Side-chain changes in a minibinder against a Moraxella DUF4440 protein

The starting design was a helical minibinder of 94 residues, modelled against the strands and one helix of a DUF4440 domain-containing protein from Moraxella. All structures and binding effects here are model predictions, so experiments might show something different.

Target sequence: MGLGLVAALGAATLISAPAHAISESSVQAYAAAMNQAANSQNIGQISRLISDEVIVSLTRNGKTANLDKNGYLQLLQKSWSKSTNYCYNIRISDVVITGNQARAQVVTTETWTENGKPVKLITTSRATLSESGSNAVLLRSVSQVTIN

Starting binder: SRLRRRRGAPVDDENYWRFMIYAKNEEDVDFADVLAKAAEGLSEEEVDRLVDIFFEAESLDEAIREAARYLGEVLGEDAEEVEEDLRELLRELQ

Co-folded model of the target and the binder:
Amino acid sequence: MGLGLVAALGAATLISAPAHAISESSVQAYAAAMNQAANSQNIGQISRLISDEVIVSLTRNGKTANLDKNGYLQLLQKSWSKSTNYCYNIRISDVVITGNQARAQVVTTETWTENGKPVKLITTSRATLSESGSNAVLLRSVSQVTIN
Amino acid sequence: SRLRRRRGAPVDDENYWRFMIYAKNEEDVDFADVLAKAAEGLSEEEVDRLVDIFFEAESLDEAIREAARYLGEVLGEDAEEVEEDLRELLRELQ
Repeated sequence: MGLGLVAALGAATLISAPAHAISESSVQAYAAAMNQAANSQNIGQISRLISDEVIVSLTRNGKTANLDKNGYLQLLQKSWSKSTNYCYNIRISDVVITGNQARAQVVTTETWTENGKPVKLITTSRATLSESGSNAVLLRSVSQVTIN
Repeated sequence: SRLRRRRGAPVDDENYWRFMIYAKNEEDVDFADVLAKAAEGLSEEEVDRLVDIFFEAESLDEAIREAARYLGEVLGEDAEEVEEDLRELLRELQ
């Protein structure tokens, strides 16, 4: 089961300020929300963190899949249906804000049991987040995936 | 009639990734690509079975044989013929 939840960004504690634009604090809030949604396997919460126009690119060994929102959500649901003891961790670094977008480096680590076997998925990605009201949502993710 | 017709077929990116996440090495990656092509037109349940076969296999050779056995059932073809087709498709990616 590969969750390839490559859209997720890391969590950190920030001093937040009211903002009408995307900020580092809104990126960290996105990461915290994604961490919560993924660990609870709550597809509705994931859906609210992802732009309707999202493209998630997943690459391993030079082979790439490009998923739109529906494809990505269906992949997650299918993968979660086969898992037990699912755990998710996300870390963000190198946040750069440009206009109404943020770009960041993201590392996610997922572990679960599937058919009695442990699985570990590490995804390193470059994410683009966009402003959506007072929140940040995922607009694009370009990811490299490692599975053990 | 057969898997050879799928040689140049487009691959559904979702199916492709469902196999790709279980690849353990470069040979597995190539076979994941073969399975994604073979899965074109199969039902969700049939794709799920191929994913399980790929995940459960202890070797690439076992994965090929078990996938061929199952695809032979689904497609109404001889398992040995399906196995050779899978191996040929895999060799074409090498």

The binder's second helix lay across the site, with Trp17 against the target's Leu58, Ala65, Leu75 and Val145. The backbone of binder residues Met20 and Ala23 hydrogen-bonded to target Arg60, while acidic side chains on the third and fourth helices paired with target Lys63, Lys78 and Lys82. Each mutant was made from the best binder so far, the incumbent, and compared with it. Mutated positions always belong to the binder.

1. I21K and N25Y changed Ile21 in the second helix, which grazed target Ser79 and Ile147, and loop residue Asn25, which brushed target Arg60. The mutant was inferior by the score. It could not be placed reliably on the target. A charge near a hydrophobic surface may have been costly, but neither mutation was tested alone.

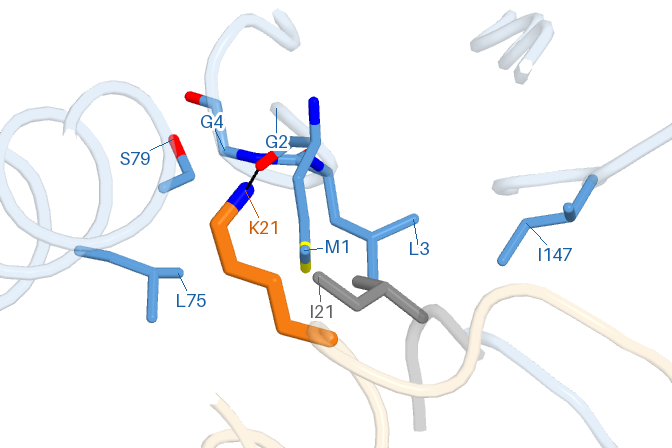
I21K near target Leu75, Ser79 and Ile147, with the old side chain gray, the new one orange and target residues blue. The close-ups each come from a single predicted structure, whose polar contacts are dashed; the text goes by what most predictions agree on, which may be fewer bonds.

2. E14Q and A23E altered Glu14, in light contact with target Leu67, Gly71, Gln74 and Leu75, and Ala23, the loop residue bonded to target Arg60. By the score, this pair was inferior to the starting design. No dependable pose emerged, so contacts could not explain the loss.

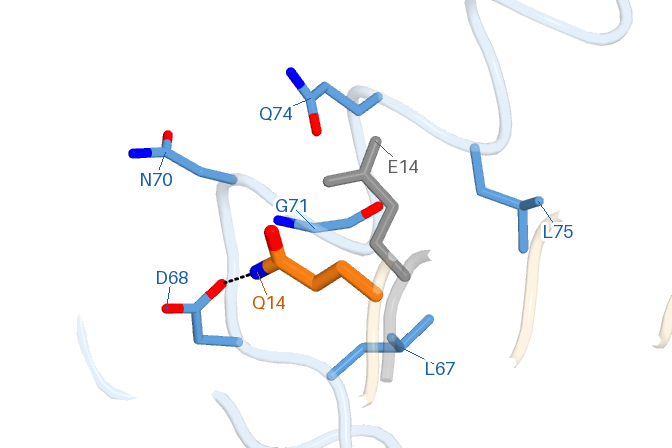
E14Q beside target Leu67, Gly71, Gln74 and Leu75.

3. E14Y and E26V replaced the same Glu14 and, in the third helix, Glu26, which just reached target Asn61. The result was far superior by the score and became the incumbent. Tyr14 packed against the target helix at Gln74 and Leu75, while Val26 only skimmed target Asn61 and Ile147. Binder Trp17 also gained a hydrogen bond to the backbone of target Ala65. A ring covering that helix surface is a plausible explanation, although the change at position 26 may have contributed.

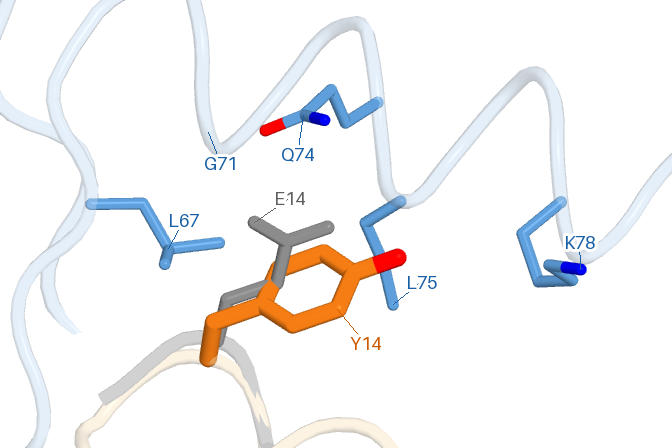
E14Y with target Leu67, Gln74, Leu75 and Lys78.

4. W17Y exchanged the tryptophan that now rested on target Val56, Ser57, Leu58, Ala65, Leu67 and Leu75 and bonded to the Ala65 backbone. This mutant proved superior by the score, and W17Y was carried forward with E14Y and E26V. Tyrosine kept the same packing partners without that hydrogen bond. Binder Met20, Ile21 and Tyr22 gained contacts with target Lys63, Leu121 and Ile147, respectively, while binder Asp13 lost its hold on target Ala65 and Asn66. The smaller ring probably let the helix's far end settle closer.

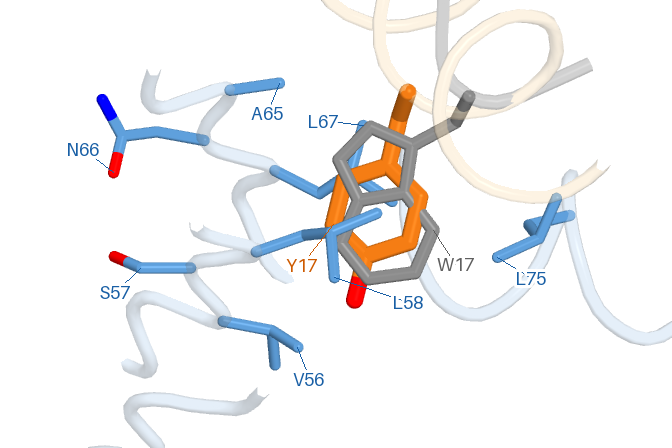
W17Y among target Val56, Leu58, Ala65, Leu67 and Leu75.

5. I21W and D52V replaced Ile21, now seated on target Leu75 and Leu121, and fourth-helix Asp52, which lay near target Glu114, paired with Lys82 and hydrogen-bonded to Asn115. The score rated the mutant far inferior. It had no reliable pose; crowding by tryptophan, removal of the salt bridge, or both could have been responsible.

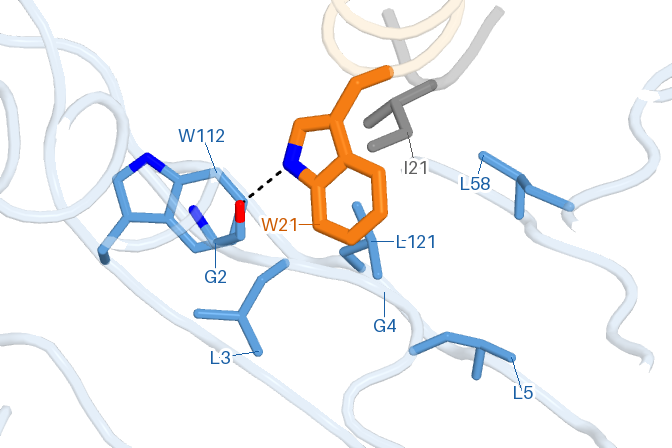
I21W near target Leu58, Trp112 and Leu121.

6. D13V and A23Y changed Asp13, which only brushed target Asn66 and Leu67, and Ala23, with its backbone bond to target Arg60. This combination was far inferior by the score, and its placement was uncertain. The loop may tolerate larger side chains poorly, which would also fit A23E, but both came with a second mutation.

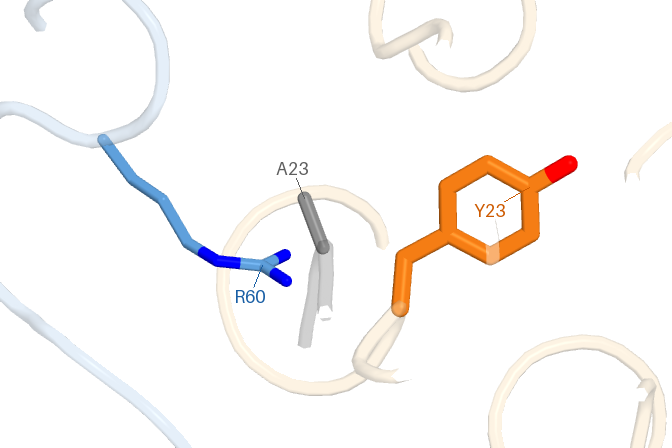
A23Y next to target Arg60.

7. Y16W enlarged a second-helix ring that leaned on target Ala65. It came out inferior by the score. Tryptophan reached target Leu58, Arg60 and Lys63 as well, but binder Tyr17 stopped packing against target Val56 and Ser57, despite a new bond to the Val56 backbone, and binder Met20 lost its packing on target Arg60. The larger ring apparently gained contacts at its neighbors' expense.

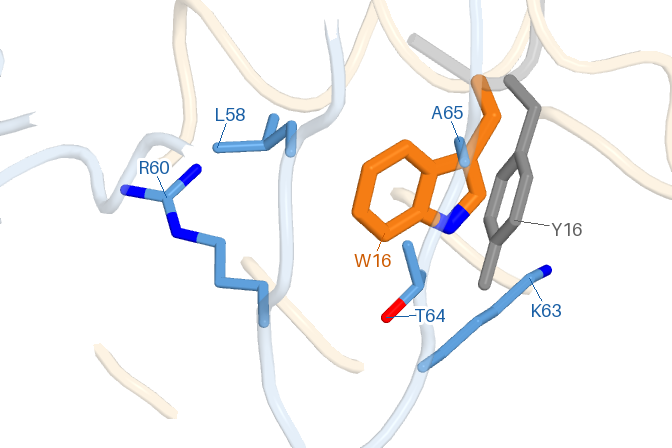
Y16W with target Leu58, Arg60, Lys63 and Ala65.

8. I21L and F55Y altered Ile21, against target Leu75 and Leu121, and fourth-helix Phe55, against target Val119, Ile147 and Asn148. Together they were far inferior by the score. Of those target partners, Leu21 kept only Leu75, and Tyr55 kept only Val119 while adding Glu114. Shifted branching or an added hydroxyl may have spoiled a close fit, but the effects could not be separated.

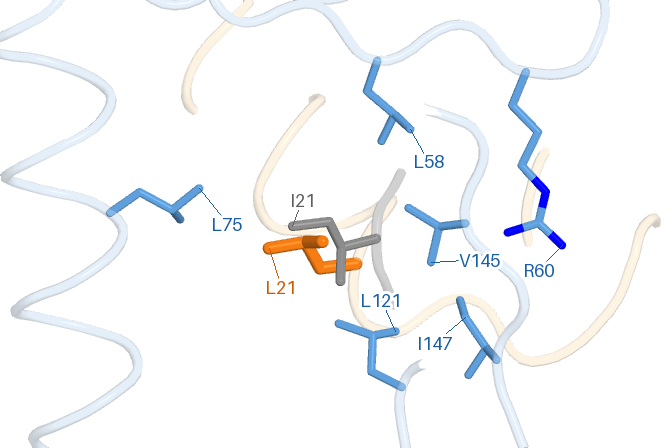
I21L among target Leu58, Leu75, Leu121 and Ile147.

9. I21A and A23Y shortened the side chain touching target Leu75 and Leu121 and enlarged the loop residue bonded to target Arg60. Against the incumbent, the mutant was far inferior by the score. No trustworthy pose was obtained. Lost hydrophobic packing and a crowded loop were both possible causes.

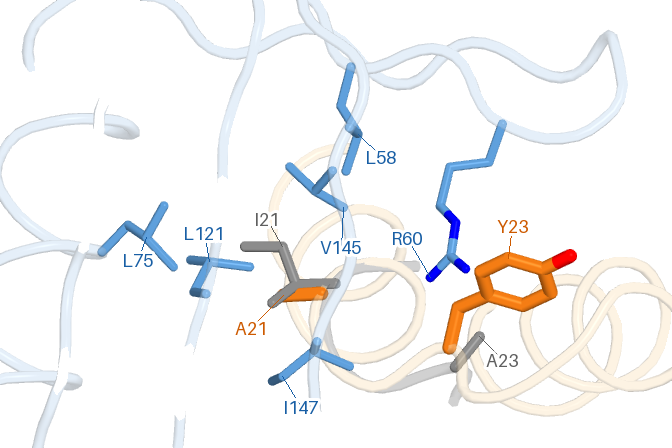
I21A and A23Y laid onto the incumbent's pose, with target Arg60, Leu75 and Leu121.

10. I21M, on its own, put an unbranched chain where isoleucine met target Leu75 and Leu121. The score placed it far inferior to the incumbent. Methionine touched target Trp112 instead, binder Met20 lost its backbone bond to target Arg60, and binder Asp30 lost its salt bridge to target Lys63. This suggested that isoleucine's compact, branched shape mattered beyond its hydrophobicity.

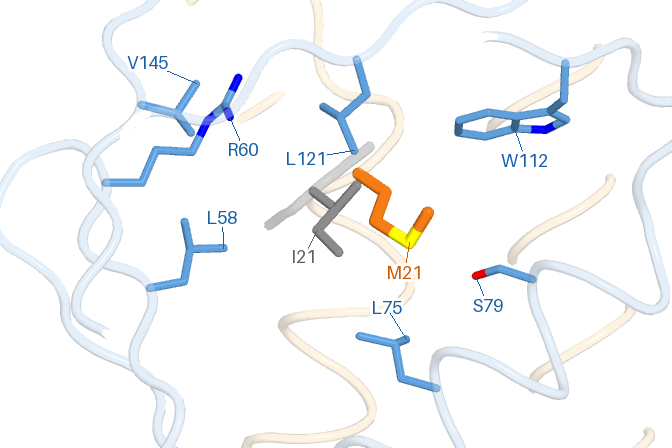
I21M with target Leu75, Trp112 and Leu121.

11. K24V replaced a loop lysine that made glancing contact with target Arg60 and Ile147. The mutant was inferior by the score. Valine packed against target Ile147, but binder Tyr17, Met20 and Ile21 lost packing with target Ser57, Arg60 and Leu75, respectively. The gain in the loop seemingly came at a cost to the central helix.

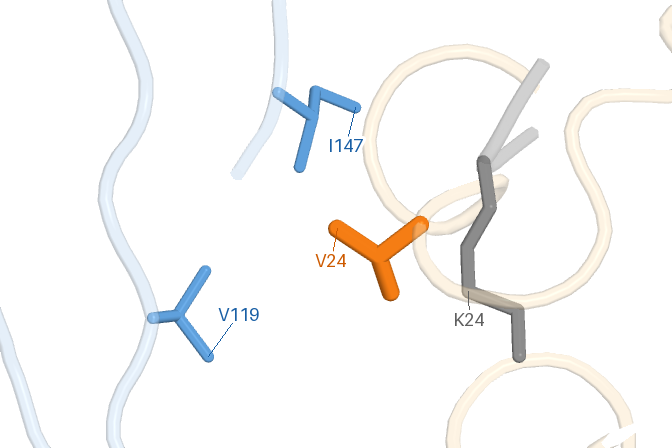
K24V near target Val119 and Ile147.

12. M20S and I21V trimmed two neighbors: Met20, which lay on target Leu58, Arg60 and Lys63, and Ile21, on target Leu75 and Leu121. By the score, the pair was far inferior. Both new residues made backbone hydrogen bonds to target Arg60, but neither retained the packing. Those bonds probably could not make up for the missing nonpolar bulk.

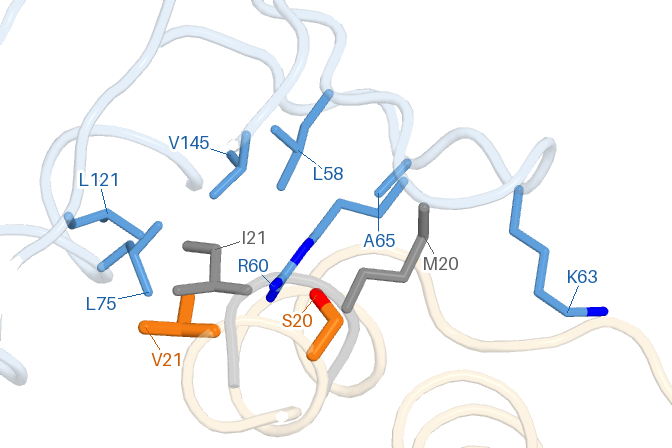
M20S and I21V with target Leu58, Arg60, Lys63, Leu75 and Leu121.

13. E56D shortened a fourth-helix acid that hydrogen-bonded to target Asn115. The score was essentially unchanged, and the incumbent stayed. Aspartate formed a salt bridge with target Lys117 instead, apparently an even trade of polar contacts.

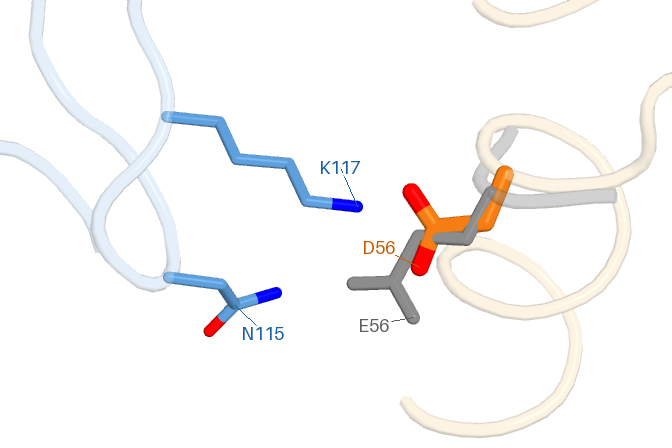
E56D beside target Asn115 and Lys117.

14. Y16L and M20L put leucines in place of Tyr16, on target Ala65, and Met20, on target Leu58, Arg60 and Lys63. This mutant was about level by the score and was not kept. Leu16 still touched target Ala65, and Leu20 retained target Lys63 and the backbone bond to Arg60. Medium-sized hydrophobic residues seemed adequate at both positions, unless opposing effects cancelled.

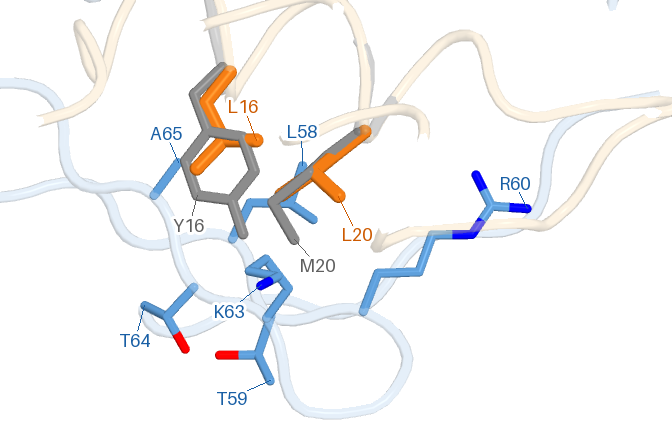
Y16L and M20L with target Leu58, Arg60, Lys63 and Ala65.

15. Y17L removed the ring spanning target Val56, Ser57, Leu58, Ala65, Leu67 and Leu75. It was far inferior by the score. Leucine no longer reached target Val56 or Ser57, and binder Met20 lost its packing with target Leu58 and Lys63. Taken with W17Y, this suggested a site that suited tyrosine's size, with leucine too short and tryptophan somewhat bulky.

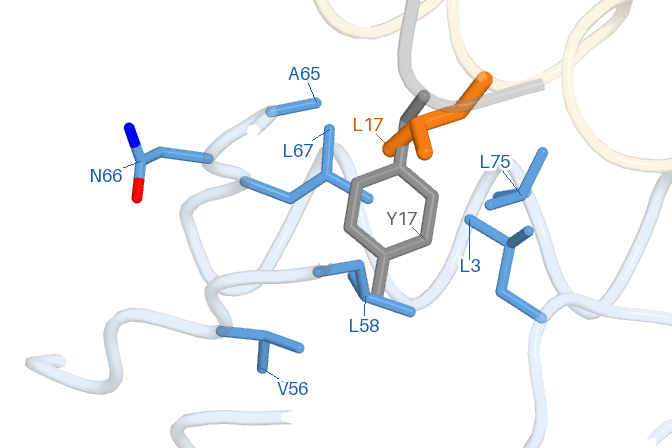
Y17L among target Val56, Leu58, Ala65, Leu67 and Leu75.

16. Y14W enlarged the ring resting on target Leu67, Gln74 and Leu75. The score judged this single mutation far inferior. With no reliable pose, the cause remained unclear, though the indole may have been too broad for that surface.

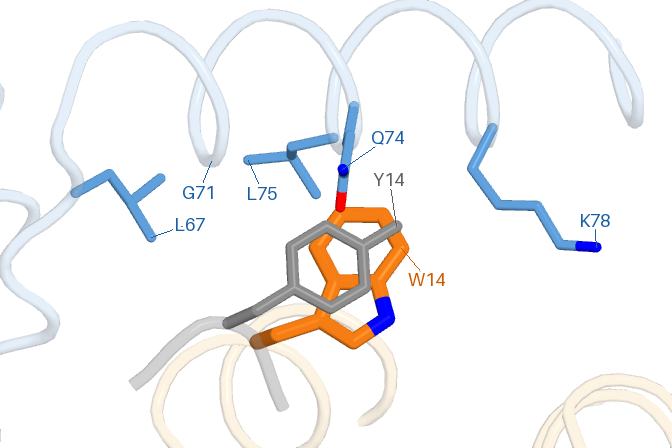
Y14W beside target Leu67, Gln74 and Leu75.

17. M20Y introduced a ring where flexible methionine lay along target Leu58, Arg60 and Lys63. The result was far inferior by the score. Tyr20 touched target Leu58, Arg60 and Val145, but binder Tyr17 lost target Val56 and Ser57, and binder Ile21 lost target Leu75. The rigid ring likely displaced the neighboring side chains.

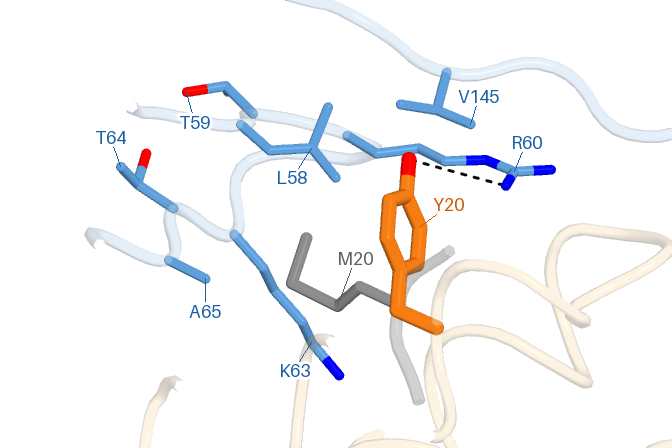
M20Y with target Leu58, Arg60, Lys63 and Val145.

The best design overall was mutant 4, carrying E14Y, W17Y and E26V. It was far superior to the start by the score, and its interface was predicted with confidence.

Final binder: SRLRRRRGAPVDDYNYYRFMIYAKNVEDVDFADVLAKAAEGLSEEEVDRLVDIFFEAESLDEAIREAARYLGEVLGEDAEEVEEDLRELLRELQ

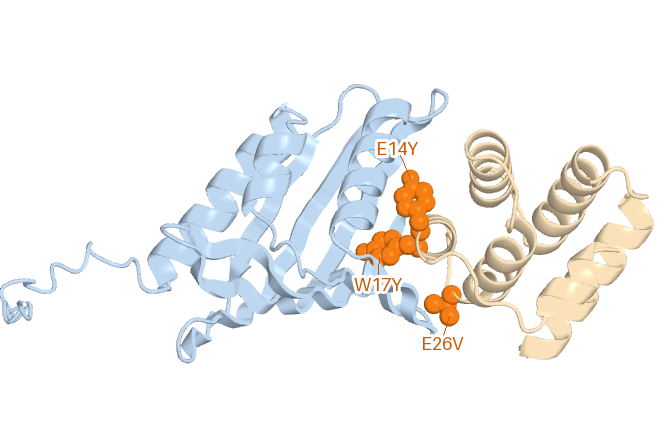
The final complex, with the target pale blue, the binder pale orange and the side chains from E14Y, W17Y and E26V as orange spheres.

For this target, the predictions favored a closely fitted hydrophobic face on the binder's second helix: tyrosine at 14 against target Gln74 and Leu75, tyrosine at 17 across the target strands, and isoleucine at 21 against target Leu75 and Leu121. Binder positions 16 and 20 accepted tyrosine and methionine, or leucine at both. Alanine remained the preferred choice at 23, whose backbone bonded to target Arg60, although it was never varied alone.

Around that core, the favored model set binder Phe55 on target Val119 and Ile147, and matched binder acids to target lysines: Asp30 and Asp33 to Lys63, Glu44 and Asp48 to Lys78, and Asp52 to Lys82. These were not tested individually, while either acid served at binder position 56. The predictions argued against tryptophan at 14 or 16, leucine at 17, tyrosine at 20, valine at 24 and replacing Ile21, and more generally against gaining a contact at the expense of the central helix's packing.